# A nanobody interface on a glutaredoxin domain

The target was a eukaryotic protein containing a glutaredoxin domain. The nanobody's site combined two helical stretches with the N-terminal loop and a second loop further along the chain.

Target sequence: MLEKSGTLAEDIVWSAINQNSLVLFSKSYCPYCKKTKETLAALGAKPLVFELDLREDGAAIQAFLFRLTRQSTVPNLFIKTKSVGGNDDVQALQRSGELVERLKKVRAIV

Starting nanobody (VHH) sequence: QVQLQESGGGLVQPGGSLRLSCAASGTVSLTNAVGWYRQAPGKERELVASINKHGLILYAESVEGRFTISRDNVKNTLYLQMNSLKPEDTAMYYCRDYFSKSWGQGTQVTVSS

Backbone model:
């Protein structure tokens, strides 16, 4: 493996969550990921989405996410650099009204 | 262009301490996520520690509790304080800027009696 591409899973994850207020690590076939996307879309939020099943480095990214968050599953949502968790966590925040508050605080919605 | 230069390596006895520095130049600023990696002879380069601009820190299990990553935003400098050094910590140490995907040239750490 040549190091010319030189891209690490850590590069992908750190760059994404450092430079974007809303990042979703996902798999394109996952129904929980679809539900999370729908919940965010209904609030007018547009996450930067990484479909890990469609990337050659997807498994490495998921492994690094586990090191970083202790969560091995998708969806894995970040608001700023803070992990929210998976779909269950997102739905709980939505039910409490806290999801909208967090998204506004980071200006992911108006 | 990001330029990274490591320093502070050397020869130290087991149980000793060293402090590595990585100086960044150019337009590199406080917005970057950065990390320390090491590579021992015959092994692949491995992540030692990372820190981002908001202070989120990740350590490799092998160094947790012994190493401390920190950053001086005014001096644009990344540090790695290494305590309780073991022979297994012998390696070339590199800093990495995740945004530019840049490596420094490395600084050698040798832990030997």
């Amino acid at each position: 493996m040549l190091e010319k591409s030189g891209t690490l899973a850590e590069d992908i994850v750190w760059s994404a969550i450092n430079q974007n207020s809303l990042v979703l690590f996902s798999k394109s076939y996952c129904p929980y990921c679809k539900k999370t996307k729908e919940t965010l879309a209904a609030l007018g939020a547009k996450p930067l989405v990484f479909e890990l099943d469609l990337r050659e480095d997807g498994a490495a990214i998921q492994a690094f996410l586990f090191r970083l968050t202790r969560q091995s599953t998708v969806p894995n949502l970040f608001i700023k650099t803070k992990s929210v968790g998976g779909n269950d966590d997102v739905q709980a925040l939505q039910r409490s009204g806290e999801l909208v508050e967090r998204l506004k605080k980071v200006r992911a919605i108006v | 262009q990001v330029q990274l230069q490591e320093s502070g390596g050397g020869l130290v006895q087991p149980g000793g301490s060293l402090r590595l520095s990585c100086a960044a130049s150019g337009t590199v600023s406080l917005t970057n996520a950065v990390g320390w990696y090491r590579q021992a002879p015959g092994k692949e380069r491995e992540l030692v520690a990372s820190i981002n601009k908001h202070g989120l820190i990740l350590y490799a299990e092998s160094v947790e509790g012994r190493f401390t990553i920190s950053r001086d935003n005014v001096k644009n400098t990344l540090y790695l304080q290494m305590n309780s050094l073991k022979p297994e910590d012998t390696a070339m140490y590199y800093c990495r800027d995740y945004f530019s995907k840049s490596w420094g040239q490395g600084t050698q750490v040798t832990v030997s009696s």

All structures and binding outcomes here were computed, not measured. Residues were numbered sequentially along each chain, not by an antibody scheme. Every mutation was in the binder, and each step was built on and compared with the best design so far.

## CDR3 and the surroundings of target W14

Step 1 combined Y59D/R96K. Y59, in CDR2, had no steady target contact. R96, in CDR3, formed a salt bridge with target D11, lay against L8 and hydrogen-bonded to the G6 backbone. The predicted effect on binding was a large reduction, and the complex could not be modelled reliably. Lysine may have been a poor substitute for arginine's broad guanidinium group, although the pair left the cause open.

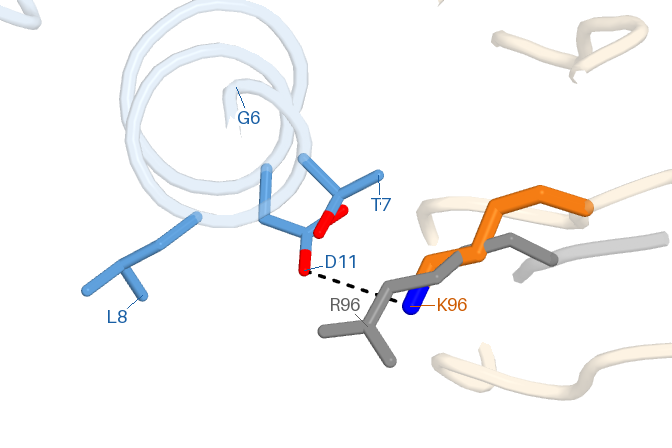
R96K near target G6, T7, L8 and D11, with the old side chain in gray, the new one in orange and target residues in blue. These views use one predicted model apiece and draw its polar contacts as dashes; only those that persist from model to model count as bonds in the text.

Step 2 made Y98F in CDR3, where tyrosine rested on target E10, D11 and W14 and its backbone hydrogen-bonded to S15. The variant was predicted to engage the target far less strongly, with no dependable pose. Only a hydroxyl had been removed, and the contacts did not explain so large a loss.

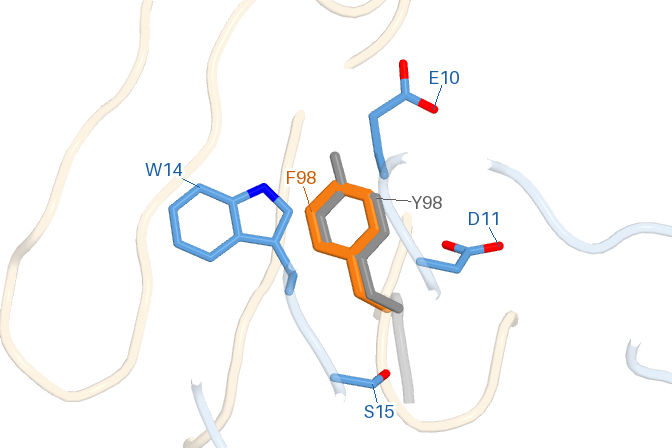
Y98F near target E10, D11, W14 and S15.

Step 3 made F99D, replacing a CDR3 ring that lay against target Q19. Predicted affinity held steady, and the mutation was not kept. Aspartate hydrogen-bonded to target S15 and Q19. Binder N32 replaced K53 against target N18, and binder L47 reached target F64. Polar bonds apparently made up for the lost packing.

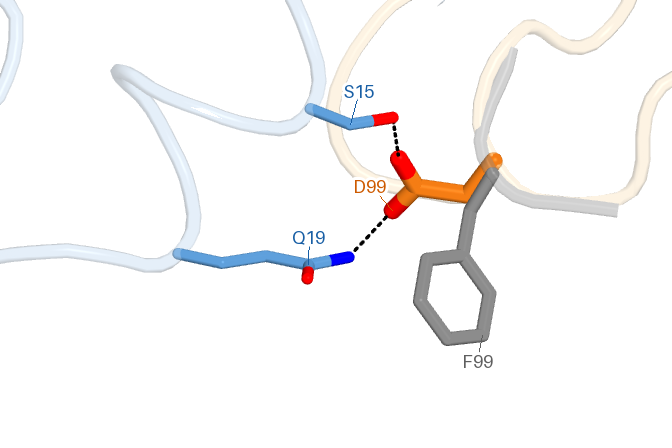
F99D near target S15 and Q19.

Step 4 paired A33I/Y98E. A33, in CDR1, touched target W14, while Y98 covered E10, D11 and W14. The computed outlook for binding was strongly negative, and no credible complex emerged. Isoleucine could have crowded the tryptophan, or glutamate could have been repelled by the acidic pair.

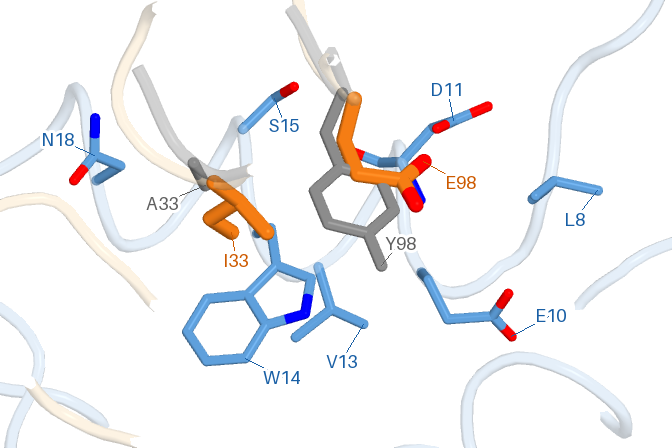
A33I/Y98E laid onto the earlier pose, near target E10, D11, W14 and S15.

Step 5 made L56W in CDR2, where leucine contacted target W14 and L68. Introducing tryptophan sharply lowered predicted binding and left the binder's placement uncertain. The indole was probably too large for this hydrophobic space.

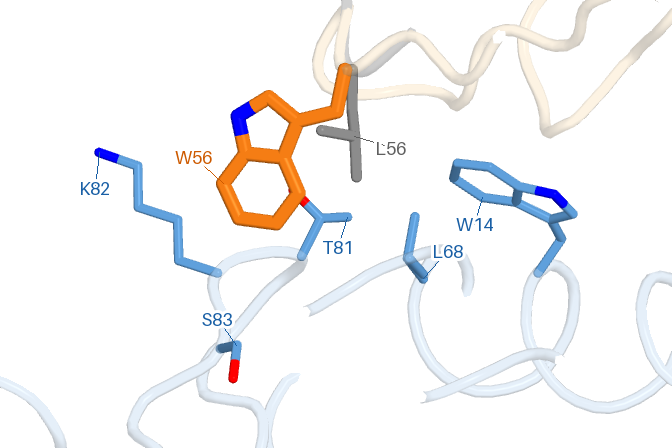
L56W laid onto the earlier pose, near target W14, L68 and T81.

## The rim at target T81 and N18

Step 6 made H54D at a CDR2 histidine that leaned on target T81. The mutation rendered the binder stickier in the model and was carried forward. Aspartate hydrogen-bonded to T81, suggesting that a compact acceptor suited the threonine better than a ring did.

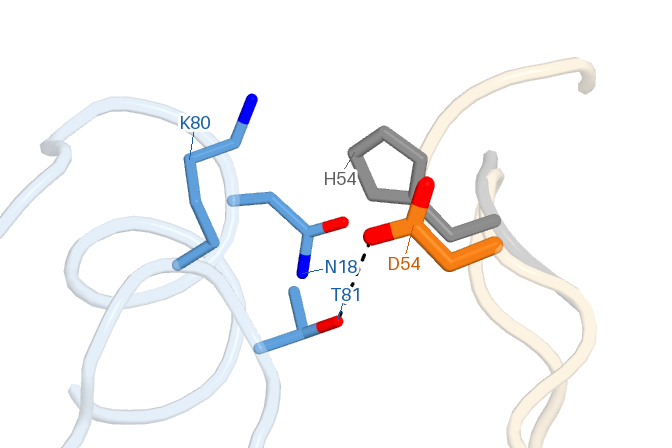
H54D near target N18, K80 and T81.

Step 7 made N32D in CDR1, where asparagine had no persistent target contact. The predicted effect on binding was an improvement, and D32 joined D54 in the best design so far. Aspartate settled against target N18, while binder K101 lost its packing against target D11. The added polar contact may have helped secure the rim.

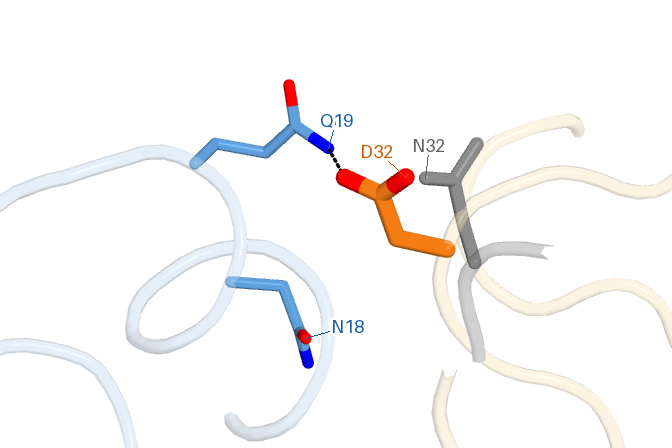
N32D near target N18 and Q19.

## The acidic helix face and its neighbours

Step 8 returned to Y98F on this background, with tyrosine still covering target E10, D11 and W14. The variant was predicted to engage the target less strongly. Phenylalanine touched the same residues, so the contacts offered no explanation, although a hydroxyl plausibly suited the acidic surroundings better.

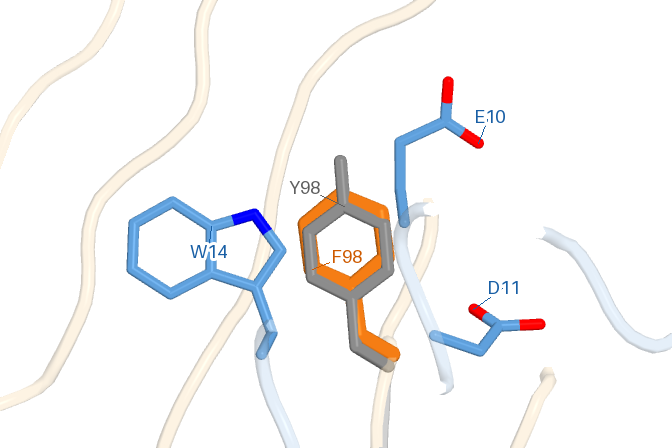
Y98F near target E10, D11 and W14.

Step 9 made R96K alone, where arginine lay against target L8 and paired with D11. Predicted affinity declined steeply. Lysine preserved the salt bridge but lost the L8 contact. Positive charge thus seemed insufficient without arginine's length and flat end group, and this mutation could have accounted for the result of step 1.

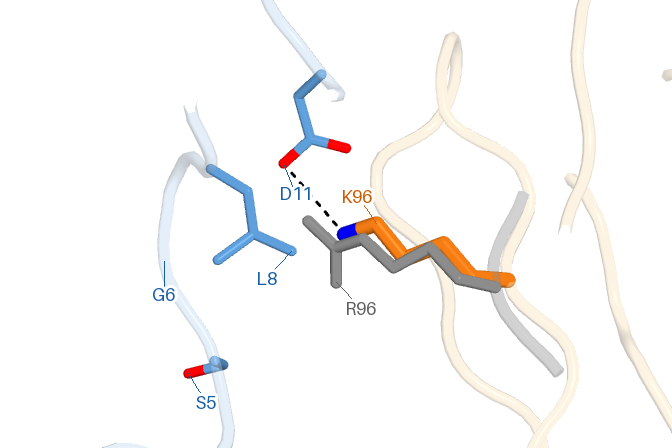
R96K near target S5, G6, L8 and D11.

Step 10 made K101Y in CDR3, where lysine touched and hydrogen-bonded to target T7. The computed outlook for binding was negative. Tyrosine left T7 for D11, and binder F99 gained contacts with target S15 and N18. These apparently did not offset losing the hydrogen bond and a positive charge near the acidic helix.

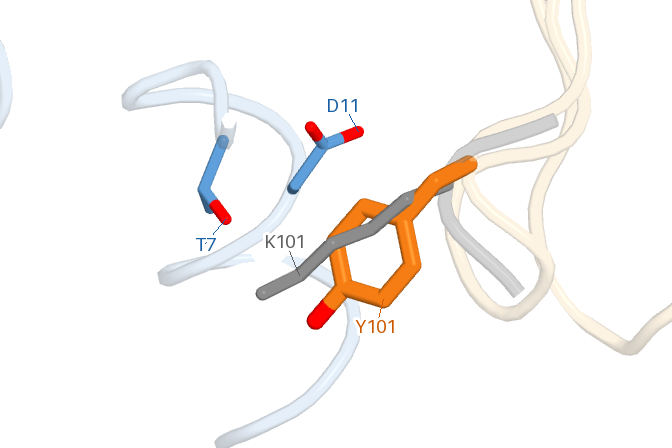
K101Y near target T7 and D11.

Step 11 combined L56I/Y98L. L56 then contacted target W14, and Y98 lay across E10, D11 and W14. Introducing the pair greatly lowered predicted binding, and no reliable pose was found. Removing the ring was a likely cause, given the earlier sensitivity of position 98, but isoleucine's branching could also have contributed.

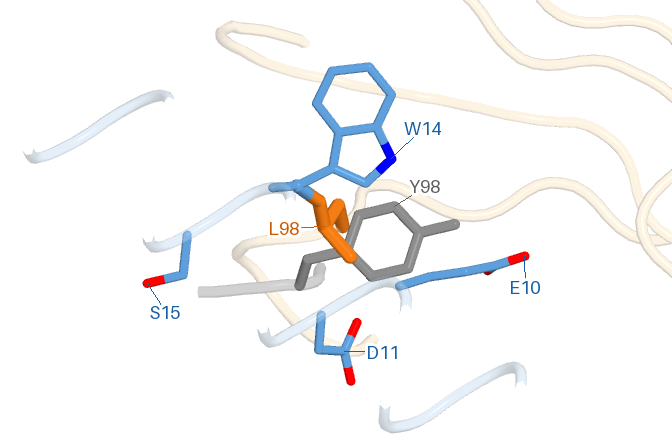
Y98L near target E10, D11, W14 and S15.

Step 12 made F99T at the phenylalanine beside target Q19. The modelled binder was about as sticky as before, and the mutation was dropped. Threonine only grazed target S15 and Q19, implying that the aromatic ring had contributed little.

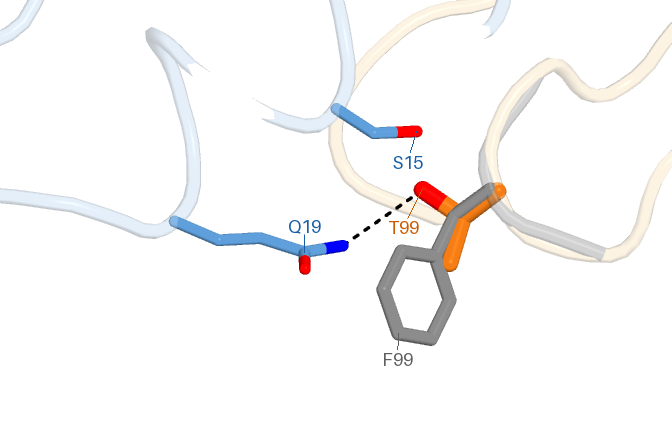
F99T near target S15 and Q19.

Step 13 made L56H at the leucine touching target W14. The predicted effect on binding was a reduction. Histidine reached both W14 and target L68, but a polar ring probably matched this hydrophobic patch less well than leucine.

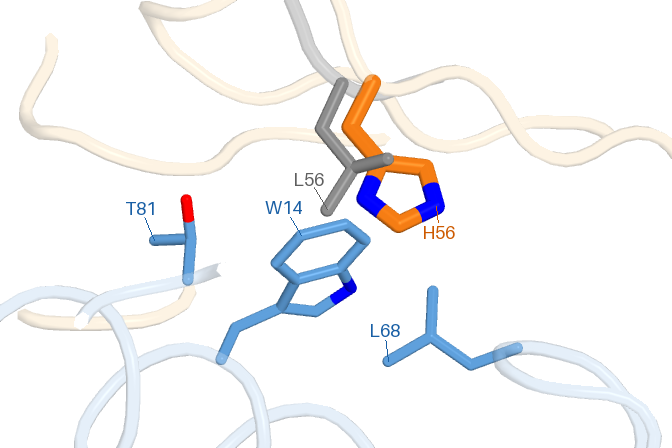
L56H near target W14, L68 and T81.

Step 14 made K101D, reversing the charge of the residue hydrogen-bonded to target T7. The variant was predicted to engage the target far more weakly and could not be placed with confidence. Aspartate was presumably too short for T7 and repelled by target D11.

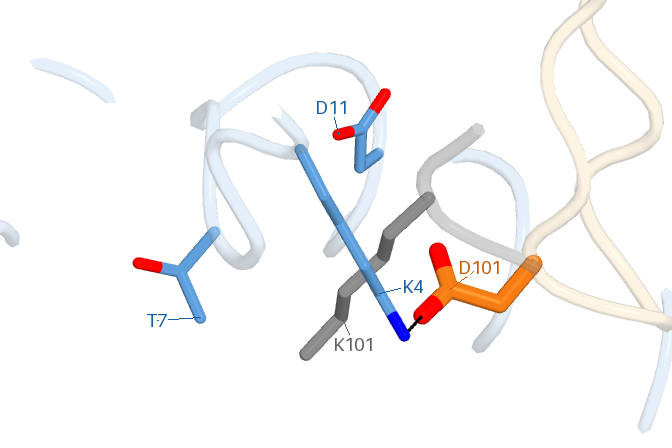
K101D near target K4, T7 and D11.

## The helix around target S15

Step 15 combined T31S/F99I. T31, in CDR1, had no lasting target contact, and F99 rested on target Q19. Predicted affinity improved, and both mutations were carried forward. S31 likewise made no steady contact, whereas I99 packed against target S15 and binder Y98 regained its backbone hydrogen bond to that serine. Isoleucine may have seated CDR3 better, although this step did not separate the two mutations.

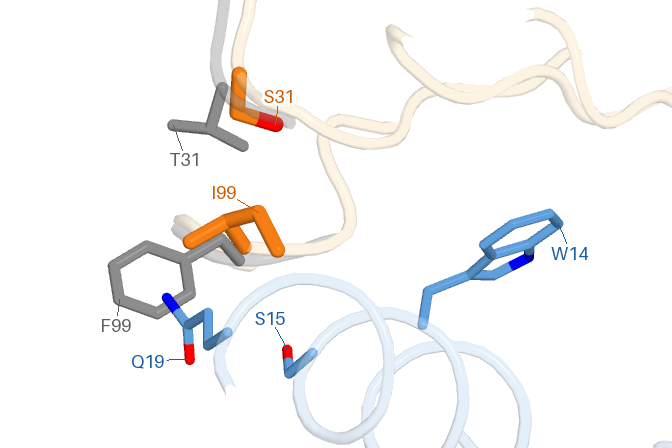
T31S/F99I with target W14, S15 and Q19.

Step 16 made I99S, replacing the isoleucine against target S15. The computed outlook for binding was negative. Serine hydrogen-bonded to target Q19, but the bond from the binder's Y98 backbone to S15 disappeared. This supported a role for isoleucine in positioning the loop.

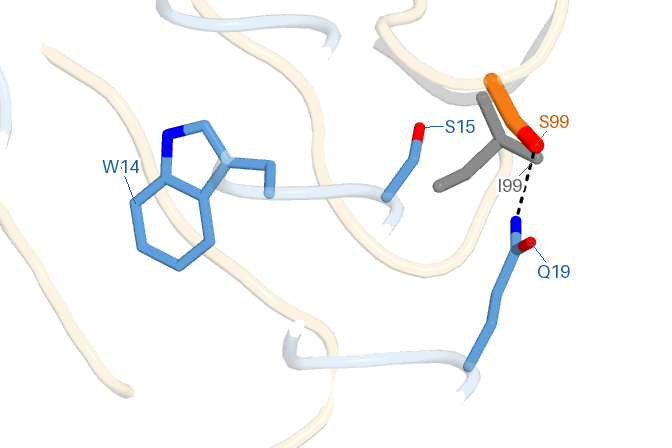
I99S near target W14, S15 and Q19.

Step 17 made K101R at the lysine hydrogen-bonded to target T7. Introducing arginine left predicted binding about the same, and lysine was retained. Arginine gave up T7, packed against and formed a salt bridge with target D11, and hydrogen-bonded to S15. Either long, basic side chain seemed able to find partners here.

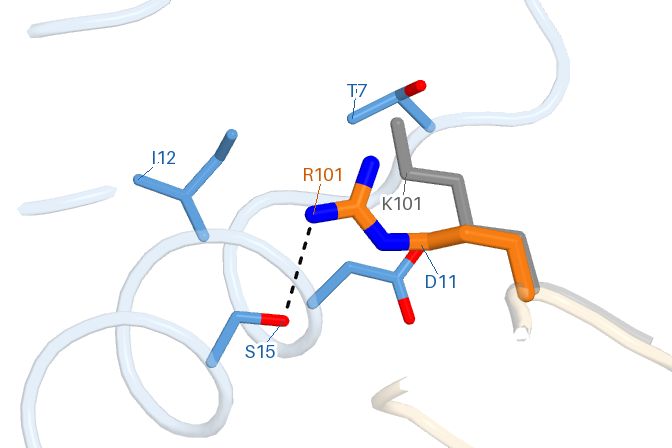
K101R near target T7, D11, I12 and S15.

Step 18 made I99D, again at the residue resting on target S15. The mutation left the modelled binder less sticky. Aspartate hydrogen-bonded to target S15 and Q19, but the bonds from binder D54 to target T81 and from the Y98 backbone to S15 were lost. Aspartate had matched phenylalanine in step 3 yet fell short of isoleucine here, perhaps because it supported the loop less well.

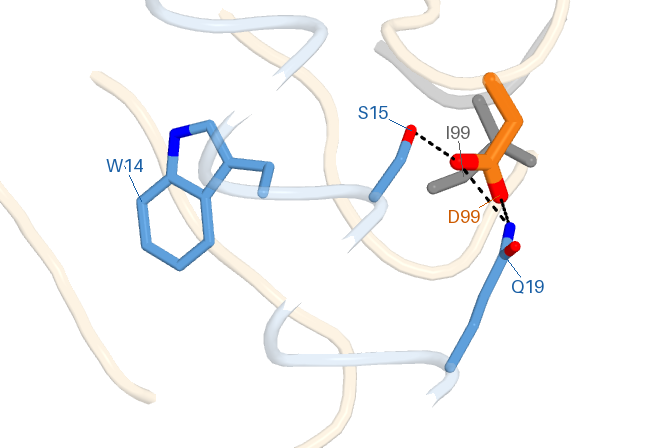
I99D near target W14, S15 and Q19.

Step 19 made A33L at the alanine touching target W14. The predicted effect on binding was a large reduction, with no trustworthy pose. Leucine probably could not fit where a methyl group met the indole, a reading also consistent with step 4.

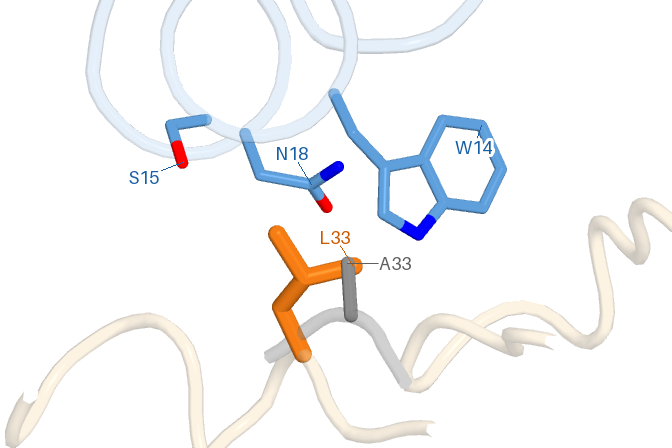
A33L near target W14, S15 and N18.

## The complete interface

The best design overall came from step 15 and carried T31S/N32D/H54D/F99I. It was predicted to bind far better than the starting nanobody, with a confidently modelled interface.

Final sequence: QVQLQESGGGLVQPGGSLRLSCAASGTVSLSDAVGWYRQAPGKERELVASINKDGLILYAESVEGRFTISRDNVKNTLYLQMNSLKPEDTAMYYCRDYISKSWGQGTQVTVSS

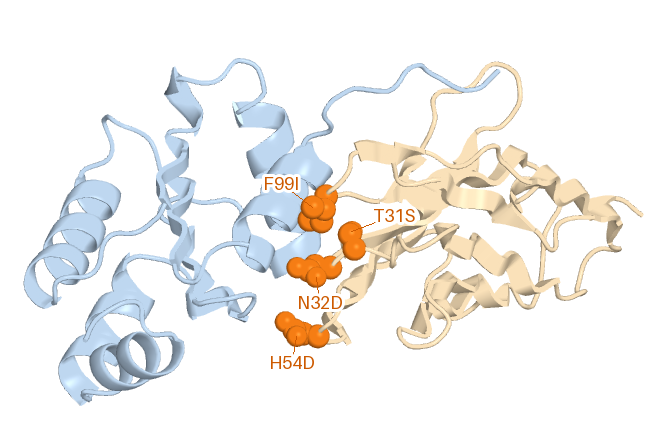
The final complex, with the target in pale blue, the binder in pale orange and side chains differing from the start as orange spheres.

The predictions favored a close fit around target W14, which was enclosed by binder A33, S50, N52, L56 and Y98. Position 33 was best kept small, position 56 as leucine and position 98 as tyrosine. Binder L58 extended the packing to target F64, R67 and L68, while framework Y37 and W103 covered target L8. Y37 also hydrogen-bonded to target E10.

Near target T7, L8 and D11, the predictions favored arginine specifically at binder position 96, and lysine or arginine at 101. At the rim they favored aspartates at 32 and 54, facing target N18 and T81, and isoleucine at 99 against target S15.

The changes to avoid were added bulk at 33, tryptophan or histidine at 56, lysine at 96, loss of the tyrosine at 98, and an acidic or aromatic residue at 101. New hydrogen bonds from position 99 gave no predicted advantage, and exchanging its isoleucine for a small polar residue weakened modelled binding.